# Side-chain swaps in a minibinder against a bacterial 5'-deoxynucleotidase

A proline set within a helix marks the site considered here on a bacterial 5'-deoxynucleotidase. Around its ring lie leucines, a tyrosine, a histidine and several charged residues, which a 65-residue minibinder faces with its first and third helices. All structures and binding outcomes below are computational predictions, and none comes from an experiment.

Target sequence: MTGQVADLLFEAKFLKEIPRSGFQFLGAGKESVAEHSFMTVFIAFVLSTMEPEIDARKLVAMCIVHDLPESRIGDLNNVQKAYVKANETRALEDLGGTSSLKAGIAGLLSEFNAGTSAEARLAKDADQLGLILELKDLIDKGYAPAHKWLPYVLDRLQTGSGRQIADEILATERDRWWMKNYLDSPESSL

Starting binder sequence: SYYLTREEYRRAKERAEWLRARLRKALEQPGISPEVRRQIEAALADPSDNEEELKAALRAYYRSQ

A model of the two together, with the target as the first chain:
């Protein structure tokens, strides 16, 4: 097949250029859709190790593609949604790739959007945990307005594993993983 | 239906227990205002697992931060 898969790959690559919405309202932080998707996938991988009964491959794949339509639609914020109705059906129809690849992506997106399967609930939590991590990072940097968003994002968590990871994030300083190398060693300096 | 399924009931209990744990941790923090403390204590004293009351208390805590 000539070029069908490559068209999809270039479209996915374009997610690097699509800014995540919401940070403009928050007044701090920024993130591309591609960066968000990586973190969502990484968190989903962590959740999969905590949930032995779920289909880990499907969970990860669902997170990989969950924002792919934003290559064409962008990440509409809640204000824009009052004035703009995205044609997601057409964005998926116009997606590159083979017929079987497009059908697989559509099935994963349908399950993610429905949000009722164990895998979809974990995927939704991975998505929200990415935002919780960004809010915690801002809080630790001293950006007080992020505190007001936090309880609303926490309220969206659907799984015990998701809540457990949220608890760990909230209890951990953003720089502890590398800063302890300097604070715990009298020979170290910044 | 009007009845929760066994799974829906279990999930609701898990959420309520998690909310209670977060509220107890908030009470341990220094500088919590008397108004927020009273709201948290009232929510924790209610045995009914009133999720909206628990959530409201948690929102009040974070808004006060």
């Amino acid at each position: 097949m000539t070029g069908q898969v490559a068209d999809l790959l270039f479209e996915a690559k374009f997610l690097k250029e699509i800014p995540r919405s919401g940070f403009q309202f928050l007044g701090a932080g920024k993130e591309s859709v591609a960066e968000h998707s990586f973190m969502t996938v990484f968190i989903a991988f962590v959740l999969s190790t905590m949930e032995p009964e779920i289909d880990a491959r499907k969970l990860v794949a669902m997170c990989i593609v969950h924002d792919l339509p934003e290559s064409r639609i962008g990440d509409l914020n809640n204000v824009q949604k009052a004035y703009v109705k995205a044609n997601e059906t057409r964005a998926l129809e116009d997606l590159g790739g083979t017929s079987s690849l497009k059908a697989g992506i559509a099935g994963l997106l349908s399950e993610f959007n429905a949000g009722t399967s164990a895998e979809a609930r974990l995927a939704k939590d991975a998505d929200q945990l990415g935002l919780i991590l960004e809010l915690k990072d801002l809080i630790d940097k001293g950006y007080a307005p992020a505190h007001k968003w936090l309880p609303y994002v926490l309220d969206r968590l659907q799984t015990g594993s998701g809540r457990q990871i949220a608890d760990e994030i909230l209890a951990t300083e953003r720089d502890r993983w590398w800063m302890k190398n300097y604070l715990d060693s009298p020979e170290s300096s910044l | 239906s009007y009845y929760l399924t066994r799974e829906e009931y279990r999930r609701a209990k898990e959420r309520a227990e998690w909310l209670r744990a977060r509220l107890r941790k908030a009470l341990e923090q220094p500088g919590i205002s008397p108004e927020v403390r009273r709201q948290i204590e009232a929510a924790l004293a209610d045995p009914s697992d009133n999720e909206e009351e628990l959530k409201a208390a948690l929102r009040a805590y974070y808004r006060s931060q």

Each step makes one swap in the parent sequence, meaning the best design so far, and is judged against it.

## Step 1: R15K

Binder R15, in helix 1, lies against the similarly charged target R163. What R15K produces is much tighter predicted binding. The lysine remains beside R163 but adds a salt bridge to target D155 and a hydrogen bond to its backbone. These probably outweigh the new proximity of binder E51 to the same aspartate. R15K is carried forward.

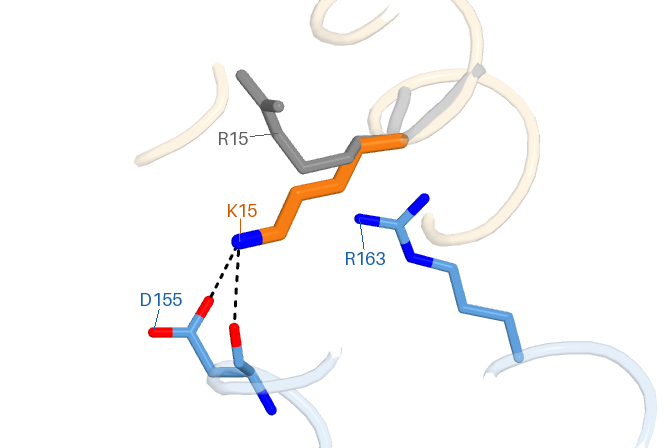
R15K with target D155 and R163, showing the old side chain in gray, the new one in orange and target residues in blue. Throughout, dashed lines are the polar contacts of just the one model drawn; a bond that most other predictions lack is treated as absent in the text.

## Step 2: Y62L

Binder Y62, in helix 3, rests on target L150 and P151. Y62L is expected to weaken the complex greatly. The variant has no reliable placement on the target, suggesting that leucine cannot cover this nonpolar patch as a broad aromatic ring does. Y62 stays.

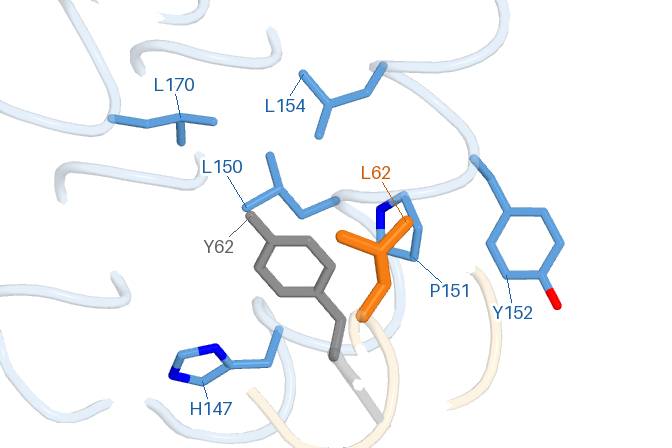
Y62L laid onto the parent's pose, with target H147, L150, P151, Y152, L154 and L170.

## Step 3: Q65A

Q65, in the loop that ends the binder, contacts target H147. Predicted affinity for the Q65A variant goes down sharply. Alanine still touches H147, and binder Y62 gains contact with target L154, so the contacts alone do not explain the loss. Q65 is retained.

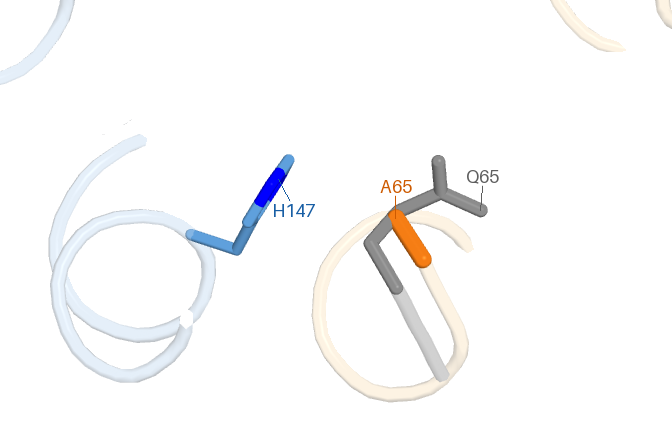
Q65A beside target H147.

## Step 4: R22E

Binder R22, in helix 1, forms a salt bridge with target D167. After R22E, computed affinity is greatly reduced. No dependable bound structure emerges, plausibly because the swap sets one carboxylate against another. The parent sequence keeps R22.

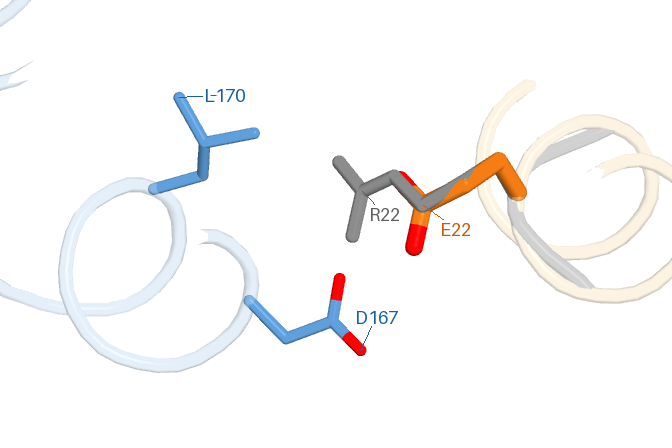
R22E laid onto the parent's pose, with target D167 and L170.

## Step 5: K15D

Binder K15 engages both the side chain and backbone of target D155 while lying against R163. The K15D variant has far lower predicted affinity than the parent sequence. Its placement is uncertain, but a short acidic side chain would be expected to forfeit both bonds and repel D155. K15 stays.

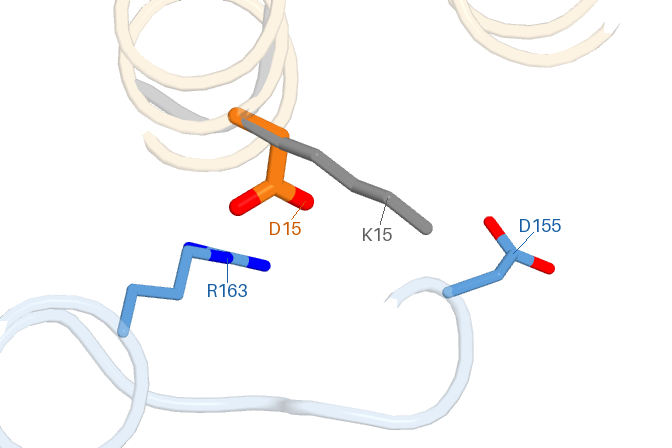
K15D laid onto the parent's pose, with target D155 and R163.

## Step 6: W18R

Binder W18, in helix 1, lies across target L154, R163 and D167 and hydrogen-bonds to D167. W18R produces much weaker modelled binding, with no well-defined complex. Arginine can donate hydrogen bonds, but it probably cannot replace the wide nonpolar face of the indole, and it may repel R163. W18 is kept.

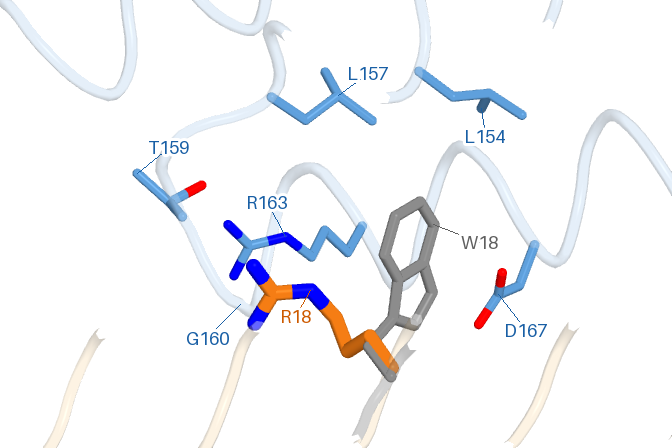
W18R laid onto the parent's pose, with target L154, L157, T159, G160, R163 and D167.

## Step 7: Q65S

This swap shortens binder Q65, the neighbour of target H147, while keeping it polar. Q65S is expected to weaken the complex substantially. The binder is no longer placed with confidence, which suggests that polarity does not make up for lost reach. The swap is dropped.

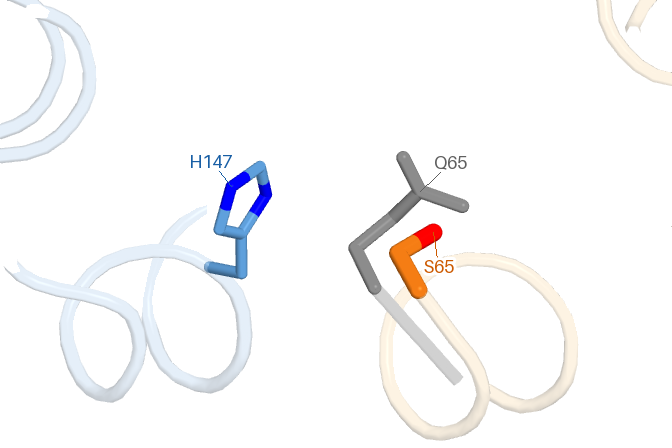
Q65S beside target H147.

## Step 8: Q65I

Here a branched hydrocarbon side chain replaces the binder glutamine that meets target H147. Predicted affinity for the Q65I variant stays about the same. Isoleucine also rests against H147, implying that moderate bulk matters more than the amide group. Without a clear gain, the parent sequence retains Q65.

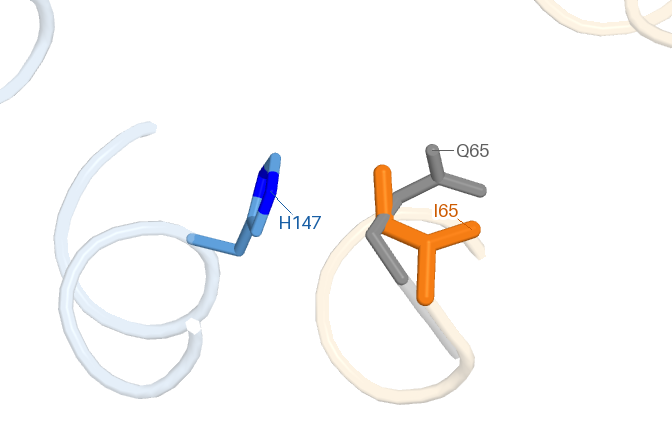
Q65I beside target H147.

## Step 9: K15H

Histidine replaces binder K15, the partner of target D155. Modelled affinity after K15H is sharply reduced, and the bound arrangement is unresolved. Histidine is shorter than lysine and mostly uncharged at neutral pH, so it probably cannot sustain the salt bridge. K15 remains.

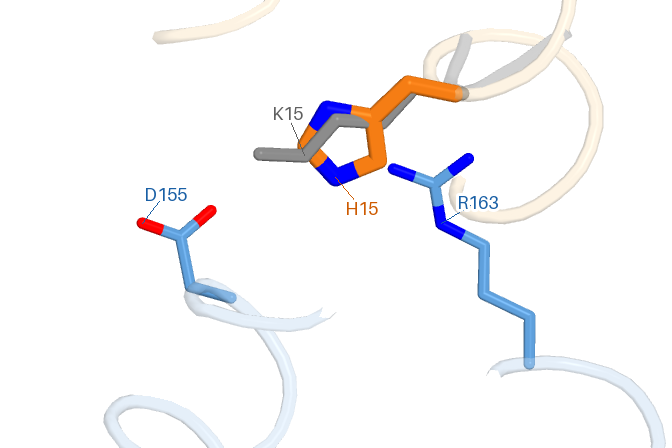
K15H with target D155 and R163.

## Step 10: R11E

Binder R11, in helix 1, touches target R121 despite their shared positive charge. The R11E variant falls far below the parent sequence in predicted affinity. Yet the glutamate forms a salt bridge with R121, and the charge of binder K15 is no longer close to that of target R163. Both changes look favorable, leaving the result unexplained by the contacts. R11 stays.

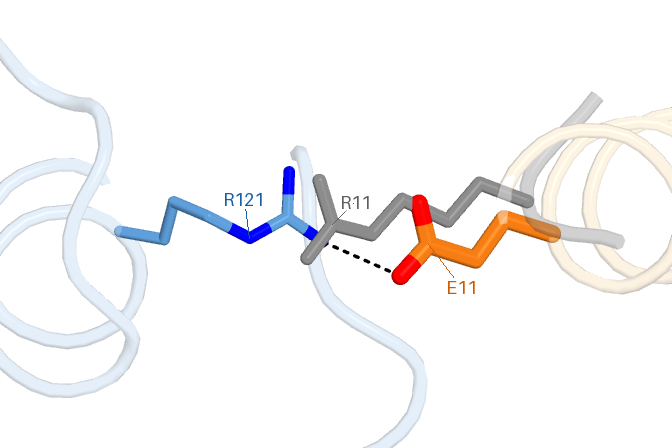
R11E beside target R121.

## Step 11: K15T

Threonine takes the place of binder K15, which bonds to target D155 and touches R163. What K15T produces is much weaker predicted binding. No trustworthy docked arrangement results. A short, neutral side chain presumably cannot reproduce lysine's bonds to D155, and threonine is also less suited to a helix. The swap is set aside.

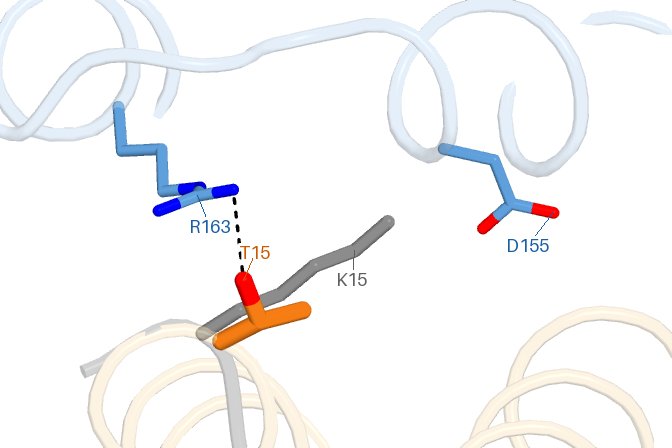
K15T with target D155 and R163.

## Step 12: Q65Y

An aromatic residue replaces binder Q65 next to target H147. Q65Y is expected to weaken the complex markedly. The binder's position becomes uncertain. Since isoleucine is tolerated, the problem may lie in the size or shape of the ring. Q65 is kept.

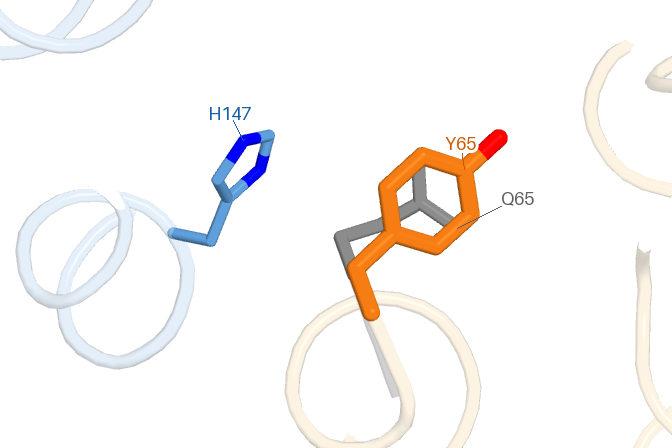
Q65Y laid onto the parent's pose, with target H147.

## Step 13: Q65G

This swap removes the binder side chain that leans on target H147. Predicted affinity for the Q65G variant drops steeply, and no convincing complex is modelled. As with alanine and serine, the residue may simply be too small to cover the histidine. The parent sequence is unchanged.

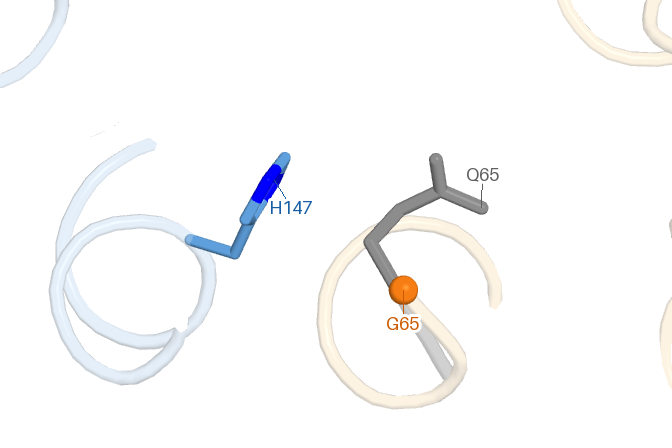
Q65G beside target H147.

## Step 14: R63F

Binder R63, in helix 3, only grazes target Y152. After R63F, computed affinity is greatly improved. Phenylalanine settles against target K148 and Y152, and binder W18 gains contact with target L157. The ring probably suits the tyrosine and the hydrocarbon stem of the lysine, and the swap also removes a positive charge near K148. R63F is carried forward.

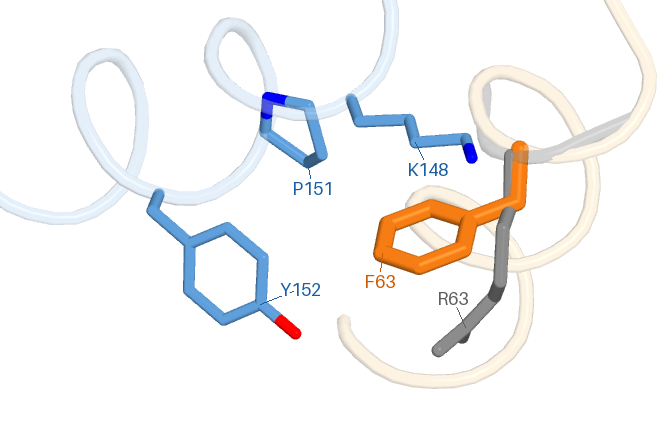
R63F with target K148, P151 and Y152.

## Step 15: Y9T

Binder Y9, in helix 1, makes no consistent contact with the target. The Y9T variant has higher predicted affinity than the parent sequence. Threonine makes no lasting contact either, so the interface offers no explanation, and any effect may be indirect. Y9T is carried forward.

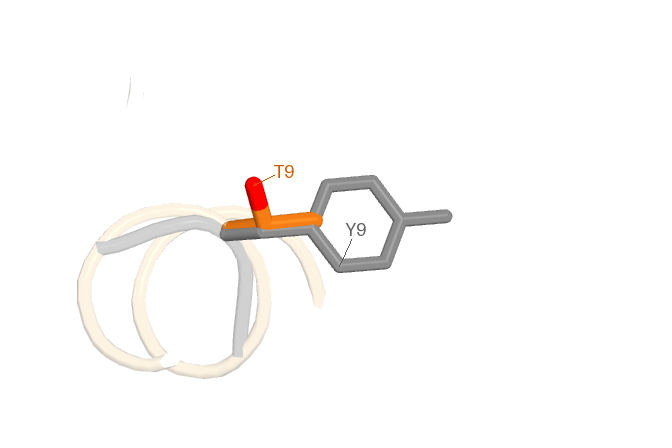
Y9T, with no target residue near enough to be drawn.

## Step 16: R22M

Methionine replaces binder R22, which pairs with target D167. R22M leaves predicted binding essentially unaltered. The new side chain only brushes target L154 and D167. The salt bridge therefore seems dispensable, and the loss with R22E more likely reflects the added negative charge. R22 is retained.

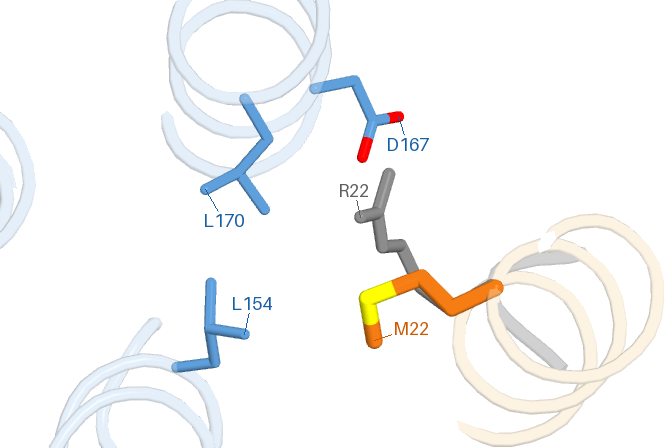
R22M with target L154, D167 and L170.

## The design with Y9T, R15K and R63F

The best design in the series combines Y9T, R15K and R63F. It is predicted to bind far better than the starting design, and its interface is modelled with confidence.

Final binder sequence: SYYLTREETRRAKEKAEWLRARLRKALEQPGISPEVRRQIEAALADPSDNEEELKAALRAYYFSQ

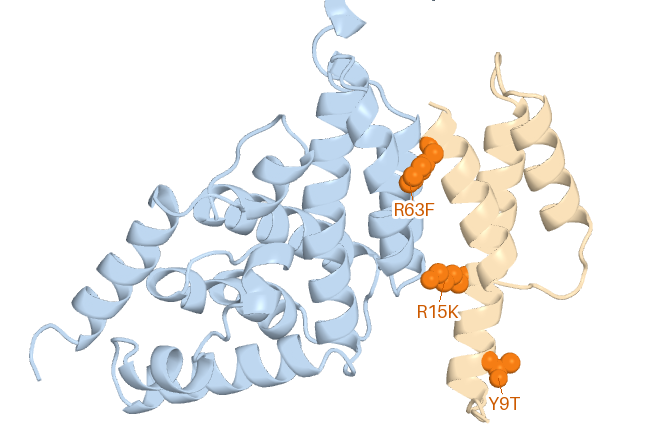
The whole final complex, with the target in pale blue, the binder in pale orange and the side chains changed by Y9T, R15K and R63F as orange spheres.

The predictions favor a binder that covers the target's nonpolar surfaces with aromatic rings. From helix 1, W18 spans target L154, L157 and R163 and hydrogen-bonds to D167. From helix 3, Y62 covers target H147, L150, P151 and L154, while F63 meets K148 and Y152. Binder R59 adds packing against target P151 and Y152.

Around these rings, the predictions favor positive charge facing target D155, supplied by binder K15 and K55. At position 15, lysine is strongly preferred to arginine, histidine, threonine or aspartate. Binder position 22 accepts a long side chain that is either positive or neutral, and position 65 does best with a mid-sized one, glutamine or isoleucine, against target H147.

The models argue against leucine at binder position 62, arginine at 18, very small residues or tyrosine at 65, and acidic residues at 11, 15 or 22, even where, as at 11, the acid gains a salt bridge.